The starting design is an antibody Fv modelled against a largely helical face of an acyl carrier protein from Campylobacterales. All structures and effects on binding described here are computed, not measured.

Target: MDKNEFQNLLNKAGINKKRLSELSNIPYATVNAWGSRTPYPPYLKFMLENYIKSLDMDKIVEVVKPYTESKED

Starting design: VH: QVQLVQSGAEVKKPGASVKVSCKGSGYSFLFYFIHWVRQAPGQRLEWIGEIVGKFGMIKYNQKFKGRVTLTVDISASTAYMELSSLRSEDTAVYYCAREDVNDNAMSAIWGQGTLVTVSS VL: DVVMTQSPLSLPVTPGEPASISCRSSQSLQDDDGNNYLNWYLQKPGQSPQLLIYGASKRASGVPDRFSGSGSGTDFTLKISRVEAEDVGVYYCMQGFQEPSTFGQGTKVEIK

Predicted structure:
């Protein structure tokens, strides 16, 4: 993980470092220091990629929802 | 075309409550922060708070904590702001705004505004 | 709360000429990566605010290139290279770094 990869994942996720801190419940000072005063944690890429997948899945669910809810009766 | 459509103007007496709705164009409120901002006549914009539905995350400006309640009906794609114990100083246009995915608070998408008038 | 101070508060302009609006914050709005949590909005008469600039210098989608933002830390500037009649309204800076988010007083831009 480097700074450009981190920024690209944040852009894809639609969040900034402040929002990442809030969503992850990691202190903002810790998140802000990644890549400047501390190394990027090894779980960060996995966390962001899975968050992005979750957003994409929810968008798909919203689009198909009108067509699937009436079938279960 | 993403839109936010707010409920109509309200006239209230001091001590009453008001509930303003903000309906999205069918996209998920689960992952977007909905901000509430007001503007009293001749005054600057003032942030009231924010809510995102999926995680139950709510933040209030401490100035309004205890009088404001933010809620979201995810299935209806509608956010609500309820302000209680109204005073004449609460007369303002109330806006909802969706946070843009490009990492800024106060998104590019704003509701049309709801005038709330508090008078005796 | 972070205090946002705009200057000038009133800015009469002649169409075709440049305009410049200053915004100062009481605390730094810059993170360790150099990102500045500063937005500019225009509220045209009778309309909702619209986003012009985010991250101090990035134009929002659909905003003409005559609008530009600059600055960092505590001092920020919005520039309009050639003012047009449709640019009238009140311009606000806003910080989204420390809660609560706070706005400047507004700068009323009008044609003279």
């Amino acid at each position: 993980m480097d700074k450009n990869e981190f920024q690209n994942l944040l852009n894809k996720a639609g969040i900034n470092k402040k929002r990442l801190s809030e969503l992850s419940n990691i202190p903002y000072a810790t998140v802000n220091a990644w890549g400047s005063r501390t190394p990027y944690p090894p779980y960060l890429k996995f966390m962001l990629e899975n968050y992005i997948k979750s957003l994409d899945m929810d968008k798909i669910v919203e689009v198909v929802k009108p067509y699937t809810e009436s079938k279960e009766d | 075309q993403v839109q936010l459509v707010q409920s109509g103007a309200e006239v209230k007496k001091p001590g009453a409550s008001v509930k303003v709705s903000c309906k999205g164009s069918g996209y998920s409120f689960l992952f977007y922060f909905i901000h509430w901002v007001r503007q009293a006549p001749g005054q600057r914009l003032e942030w009231i708070g924010e809510i995102v539905g999926k995680f139950g995350m709510i933040k209030y400006n401490q100035k309004f904590k205890g009088r404001v309640t933010l809620t979201v009906d995810i299935s209806a794609s509608t956010a609500y702001m309820e302000l209680s114990s109204l005073r004449s100083e609460d007369t303002a246009v109330y806006y909802c705004a969706r946070e843009d995915v490009n990492d800024n608070a106060m998104s590019a998408i704003w509701g049309q505004g709801t005038l709330v008038t508090v008078s005796s | 709360d972070v205090v946002m101070t705009q200057s000038p508060l009133s800015l009469p302009v002649t169409p075709g000429e440049p305009a410049s609006i200053s915004c100062r914050s009481s605390q730094s709005l810059q993170d360790d990566d150099g990102n500045n949590y500063l937005n500019w909005y225009l509220q045209k008469p009778g309309q909702s605010p619209q986003l012009l600039i985010y991250g101090a210098s990035k134009r929002a989608s659909g905003v003409p290139d005559r609008f530009s933002g600059s600055g960092s830390g505590t001092d920020f500037t919005l520039k309009i290279s050639r003012v047009e009649a449709e640019d009238v309204g009140v311009y606000y800076c806003m910080q989204g770094f420390q809660e609560p988010s706070t706005f400047g007083q507004g700068t009323k831009v009008e044609i003279k």

Numbering is sequential along each chain. Binder residues carry the prefix VH or VL, and unprefixed residues belong to the target.

VH F31 and VH F55 cover a nonpolar patch formed by L23, Y51 and L55, while VH K54 pairs with D58. Acidic side chains meet the target's basic ones: VH E50 and VH E99 hold R19, and the aspartates of CDR-L1 reach K3, K17 and R37. This design is the first template, and any design that improves on the template replaces it.

## Design 1

With VH F55L and VL D31S, the Fv is predicted to be a far poorer binder than the template. In the template, VH F55 lies against L23 and Y51, and VL D31 forms a salt bridge with K17. The variant has no reliable pose, so the loss of the ring and of the charge are only possible causes.

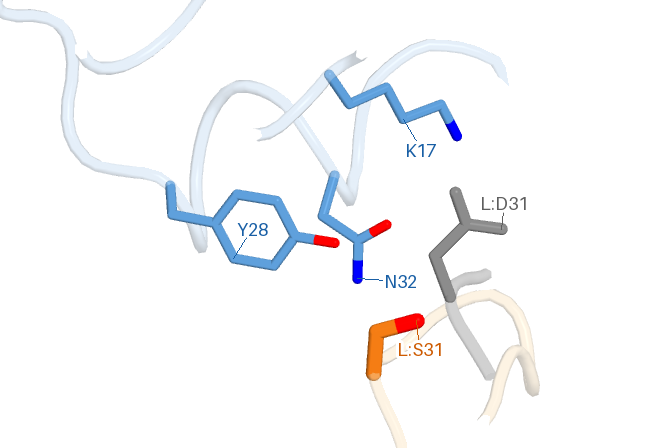
VL D31S near K17, Y28 and N32, with the old side chain gray, the new one orange and target residues blue. Here and below, any dashes link polar atoms that lie close in one sampled model; the text follows the consensus of the predictions, so the two can differ.

## Design 2

Introducing VH F33W, VH N102G and VH A105P raises the predicted affinity, and all three are carried forward. The larger ring still rests on R19, the glycine skims G14 to N16, and the proline makes no lasting contact. Elsewhere, VH V101 meets G14 and VH K54 meets L55, while VH H35 loses its hydrogen bond to R19. Glycine and proline may reshape CDR-H3, but their effect cannot be separated from the tryptophan's.

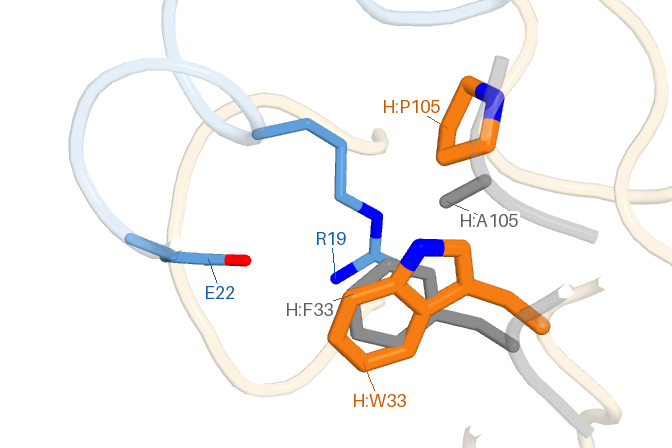
VH F33W and VH A105P, with R19 and E22.

## Design 3

The variant with VH G102N, VH D103L and VL D32N is predicted to perform on par with the template, which is retained. Both VH positions stay at the margin of the interface. VL N32 gives up the salt bridge to R37 but still hydrogen-bonds to target N32 and S36, suggesting that an amide can do much of the carboxylate's work.

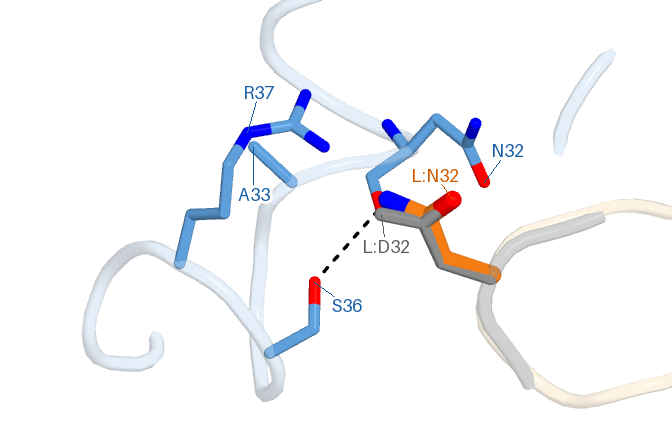
VL D32N beside target N32, S36 and R37.

## Design 4

Modelled engagement of the target wanes sharply with VH K54E, VH D100S and VL D33Y. The template's salt bridges from VH K54 to D58 and from VL D33 to K17 can no longer form, whereas VH D100 has no stable contact to lose. Repulsion between the new glutamate and D58 is plausible, though the variant cannot be placed with confidence.

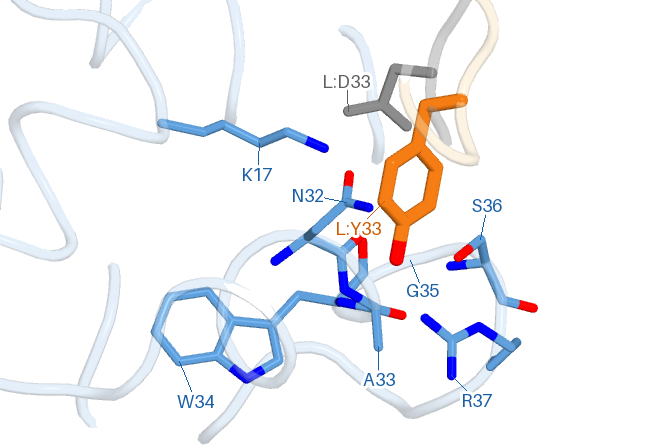
VL D33Y laid onto the template's pose, near K17 and N32 to R37.

## Design 5

VH S28G, VH E50K and VL Q98I give a binder expected to be poorer than the template. Glycine lacks the hydroxyl of VH S28, a residue that hydrogen-bonds to E62, and lysine puts a positive charge where VH E50 pairs with R19. VL Q98 only grazes K18. The charge reversal is a natural suspect, but no dependable pose emerges to confirm it.

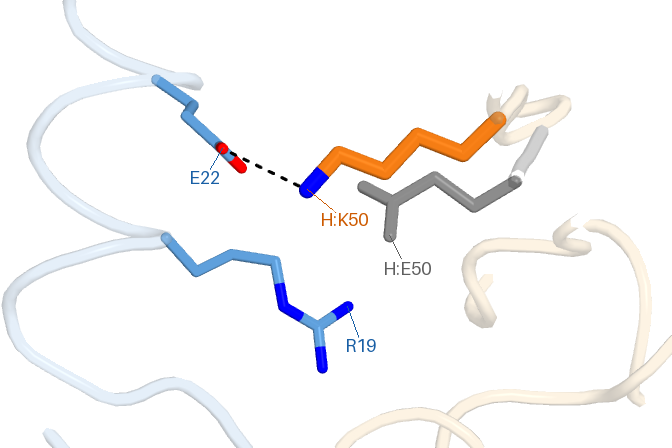
VH E50K beside R19 and E22.

## Design 6

Introducing VH D103Q and VL E99D raises the computed affinity, and both enter the template. Where VH D103 only brushes N16, the longer glutamine settles against it and hydrogen-bonds to Q7. VL D99 gains a salt bridge to K18, although it lies near the like-charged E22, and the backbone of VL G96 also bonds to K18. Either set of polar contacts could account for the gain.

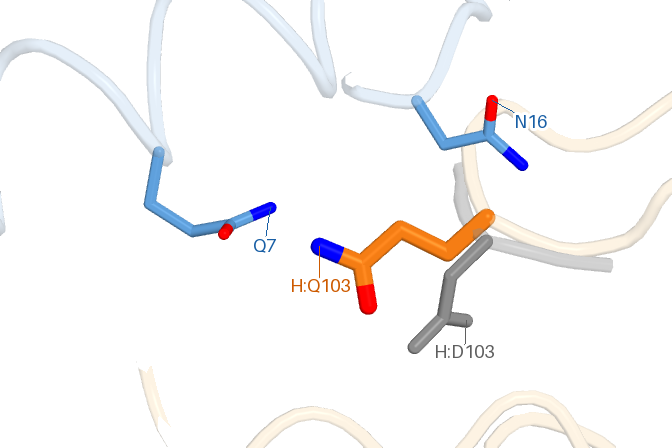
VH D103Q with Q7 and N16.

## Design 7

The variant with VH E99R, VH G102I and VL Y37W performs far worse than the template in the prediction. Arginine replaces an acidic partner of R19 with a like charge. The other substitutions add bulk near N16, where VL Y37 rests and VH G102 passes close. Repulsion and crowding are both possible, and there is no trustworthy pose to distinguish them.

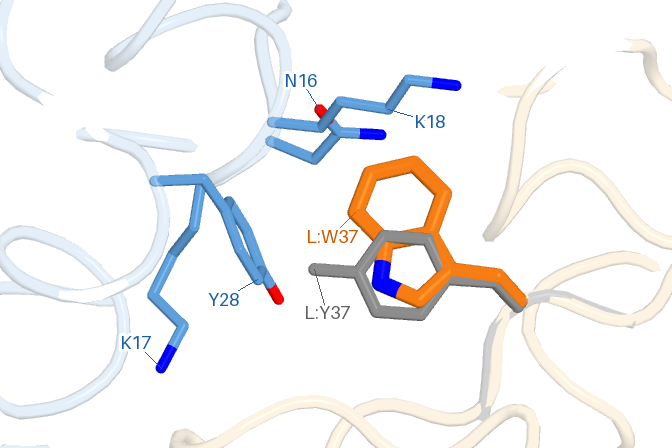
VL Y37W laid onto the template's pose, near N16, K17, K18 and Y28.

## Design 8

Predicted engagement intensifies with VH S28T and VL F97L, and this design becomes the template. The leucine keeps the contact with Y28 and makes a backbone hydrogen bond to K18, so a ring appears unnecessary here. VH T28 leaves E62, which VH Y27 now touches. The salt bridge from VL D31 to K17 and the bond from VL G96 to K18 lapse, so the contacts do not clearly explain the gain.

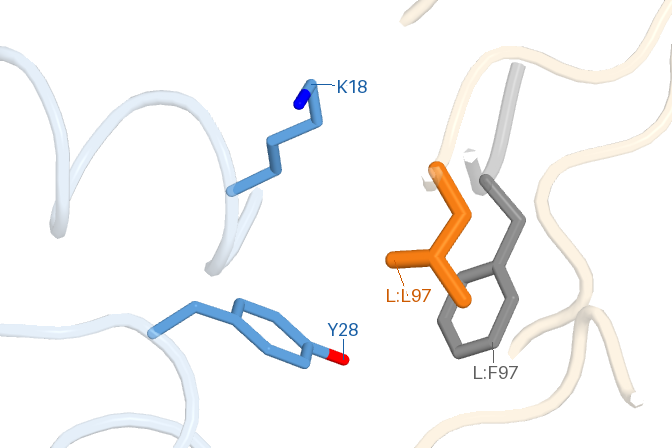
VL F97L with K18 and Y28.

## Design 9

With VH F31I, VH G56N and VH V101R, the Fv is predicted to be a better binder, and all three are kept. In the template VH F31 lies only against D58, whereas the branched isoleucine fits along L55, D58 and K59. The arginine extends beyond the valine's faint contacts to hydrogen-bond with the A13 backbone and rest on G14. VH K54 adds contacts with Y51 and S54. VH N56 has no steady partner, making the other two substitutions the likelier contributors.

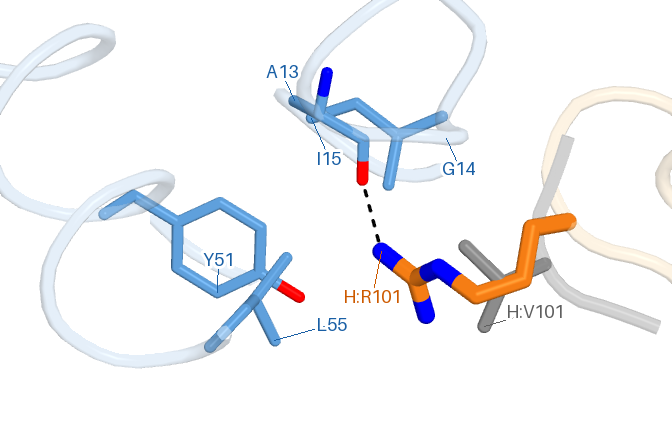
VH V101R near A13, G14, Y51 and L55.

## Design 10

Introducing VH N104H and VL D32N keeps the predicted affinity about level, and the template stands. The histidine, like the asparagine it replaces, hardly reaches N16. VL N32 again loses R37 while preserving hydrogen bonds to target N32 and S36.

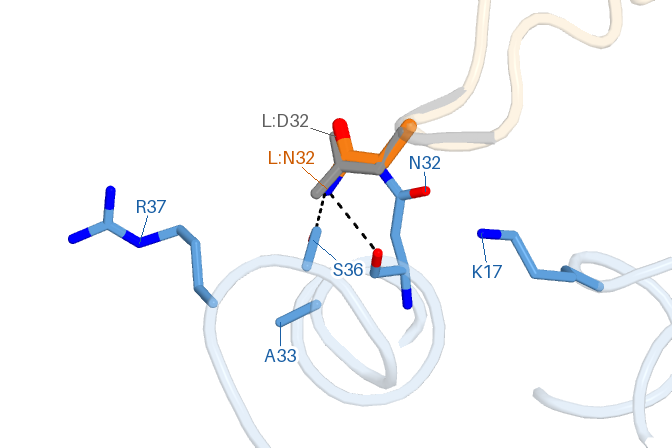
VL D32N among target K17, N32, S36 and R37.

## Design 11

The variant with VH M57N, VH R101Q and VH N104E is expected to perform worse than the template. The short, polar asparagine largely withdraws from the methionine's place on E22 and L23, and VH F55 also leaves L23. The glutamine lacks the arginine's bond to A13. A new hydrogen bond from VH E104 to N16 apparently does not offset these losses.

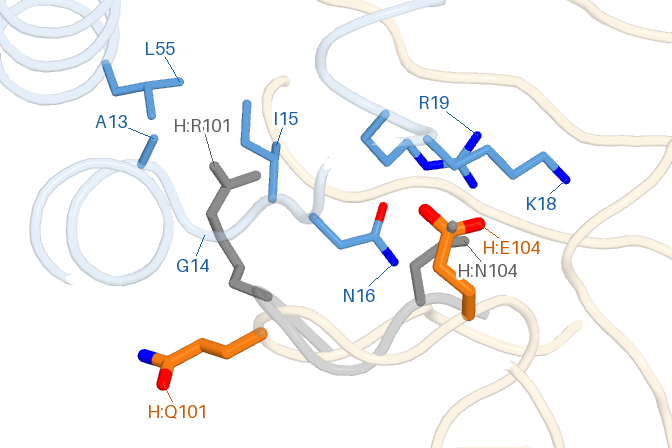
VH R101Q and VH N104E near A13, G14 and N16.

## Design 12

Computed engagement persists nearly unchanged with VH V52F and VH M57I, and neither is kept. The phenylalanine reaches L23, which the valine does not, while the isoleucine keeps L23 but releases E22. Nonpolar cover of L23 thus survives, although VH T28 no longer rests on K59 and E62.

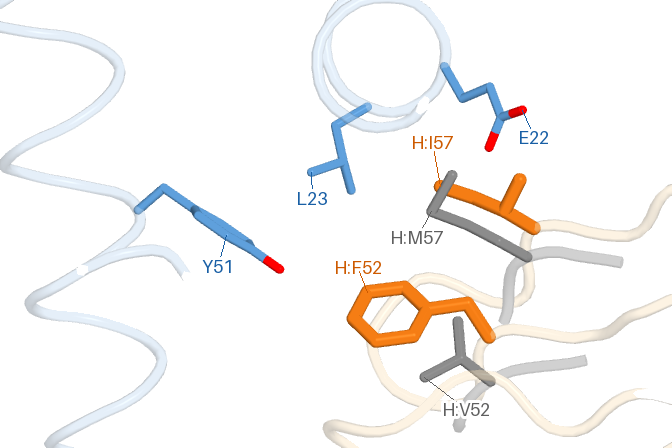
VH M57I and VH V52F with E22, L23 and Y51.

## Design 13

VH L30S, VL D31Y and VL L97Y make a predicted poorer binder than the template. The serine trades contact with D58 for hydrogen bonds to E62. VL Y31 lies on Y28 instead of K17, while VL Y97 loses both Y28 and the backbone bond to K18. VL D32 also releases S36, suggesting that the tyrosines disturb the seating of the light-chain loops.

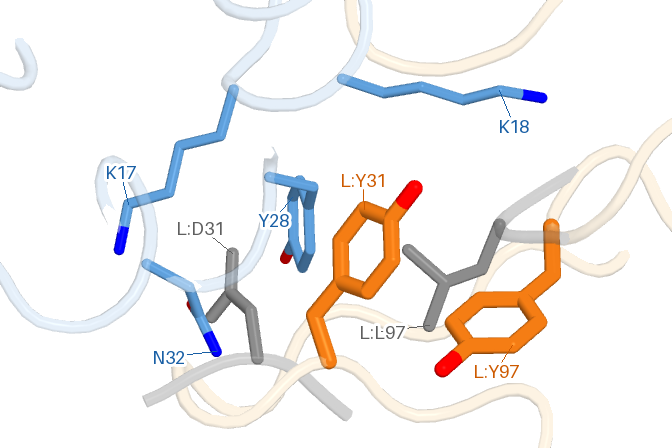
VL D31Y and VL L97Y near K17, K18 and Y28.

## Design 14

Introducing VH I31F, VH H35Y and VH K54Q lowers the modelled affinity. The restored phenylalanine keeps D58 but loses L55 and K59. The glutamine hydrogen-bonds to D58, yet lacks the lysine's charge and its contacts with Y51, S54 and L55. The looser fit along this helix seems to outweigh a new hydrogen bond from VH Y35 to R19.

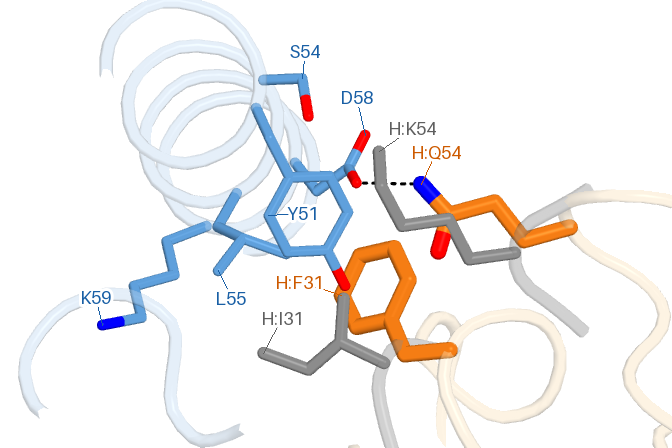
VH K54Q and VH I31F with Y51, S54, L55, D58 and K59.

## Design 15

The variant with VL D32N and VL G96M is computed to perform on par with the template, which remains in place. The asparagine once more keeps target N32 and S36 without R37, and VL M96 loses the glycine's backbone bond to K18. New hydrogen bonds from VH R101 to Y51 and from VH G102 to N16 may compensate.

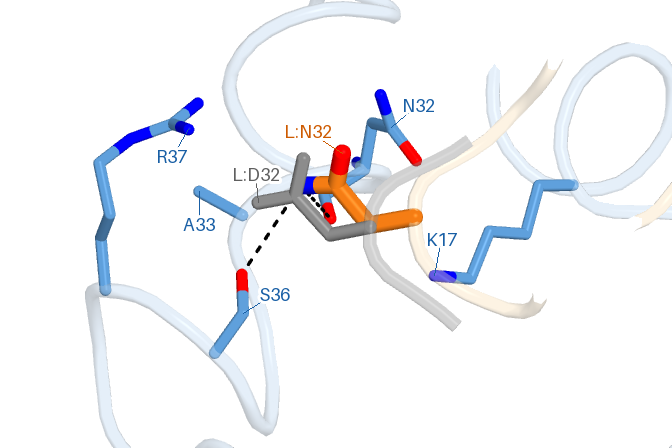
VL D32N near target N32, A33, S36 and R37.

## Design 16

Predicted engagement holds about steady with VH V52F and VL K58N, leaving the template unchanged. The phenylalanine again adds contact with L23, and neither residue at VL position 58 engages the target. Extra bulk against the already covered L23 seems to bring little.

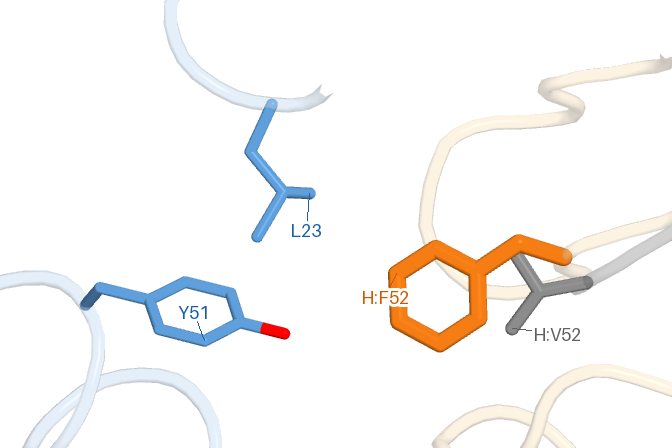
VH V52F beside L23 and Y51.

## Design 17

With VH T28R, VH I31K and VL D31A, the Fv is expected to be a far poorer binder than the template. The arginine keeps only a backbone bond to E62, the lysine loses the isoleucine's close fit along L55, D58 and K59, and the alanine leaves K17. Positive charges near K59 and the nonpolar L55 may unseat CDR-H1, though the VL substitution could also contribute.

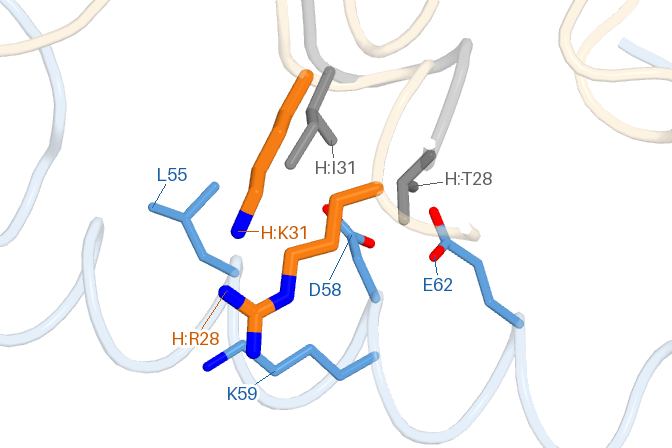
VH I31K and VH T28R with L55, D58, K59 and E62.

## Design 18

Introducing VH K54T, VL D31I and VL D99E greatly lowers the predicted affinity. The short threonine keeps none of the lysine's contacts with Y51, S54, L55 and D58, and VH F55 parts from Y51. VL I31 only skims K17. VL E99 loses the salt bridge to K18 while staying near E22, so the interface probably suffers on both chains.

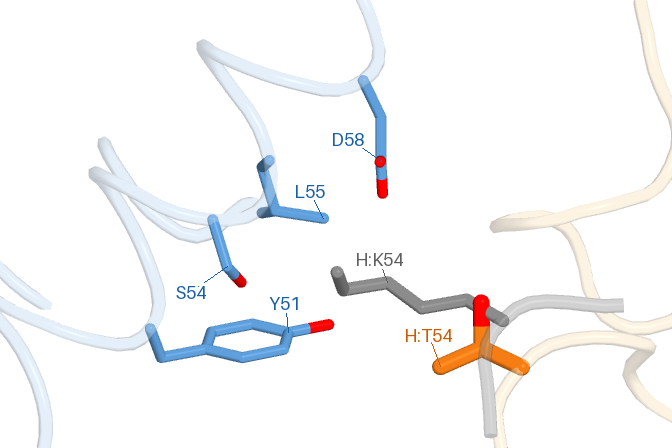
VH K54T with Y51, S54, L55 and D58.

## What the target asks of a binder

Design 9 is the best overall and is predicted to bind far better than the start, with a confidently modelled interface. Its VH carries S28T, F31I, F33W, G56N, V101R, N102G, D103Q and A105P, and its VL carries F97L and E99D.

Final design: VH: QVQLVQSGAEVKKPGASVKVSCKGSGYTFLIYWIHWVRQAPGQRLEWIGEIVGKFNMIKYNQKFKGRVTLTVDISASTAYMELSSLRSEDTAVYYCAREDRGQNPMSAIWGQGTLVTVSS VL: DVVMTQSPLSLPVTPGEPASISCRSSQSLQDDDGNNYLNWYLQKPGQSPQLLIYGASKRASGVPDRFSGSGSGTDFTLKISRVEAEDVGVYYCMQGLQDPSTFGQGTKVEIK

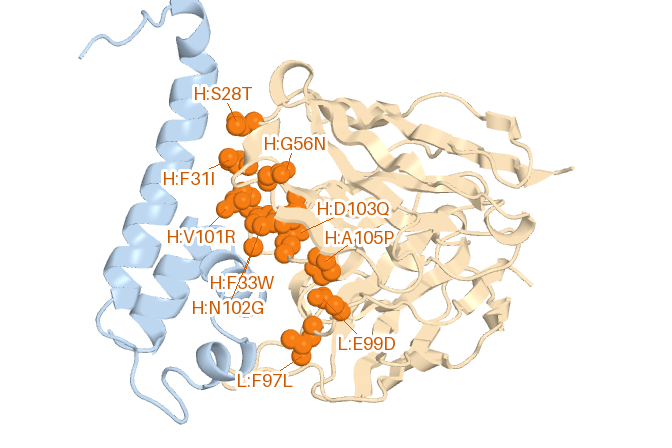
The final complex, with the target pale blue, the binder pale orange and side chains that differ from the start as orange spheres.

Because substitutions always come in groups, each positional preference is an inference. Along the helix from Y51 to E62, the predictions favor a branched nonpolar residue, VH I31, and a long cationic one, VH K54, which lies on Y51 and L55 while pairing with D58. Over L23 they favor the nonpolar cover of VH W33, VH F55 and VH M57. Near A13 and G14, the long VH R101 and small VH G102 supply hydrogen bonds to the target backbone.

On the basic surface, the predictions favor acids: VH E50 and VH E99 for R19, VL D31 and VL D33 near K17, and the short VL D99 for K18. VL L97 provides enough nonpolar surface for Y28, and VL position 32 accepts either aspartate or asparagine as a partner for target N32 and S36.

The predictions disfavor designs that reverse the charges facing R19 or D58, shorten VH K54, put polar residues at VH positions 31 or 57, or bring larger rings into the light-chain loops around N16 to K18.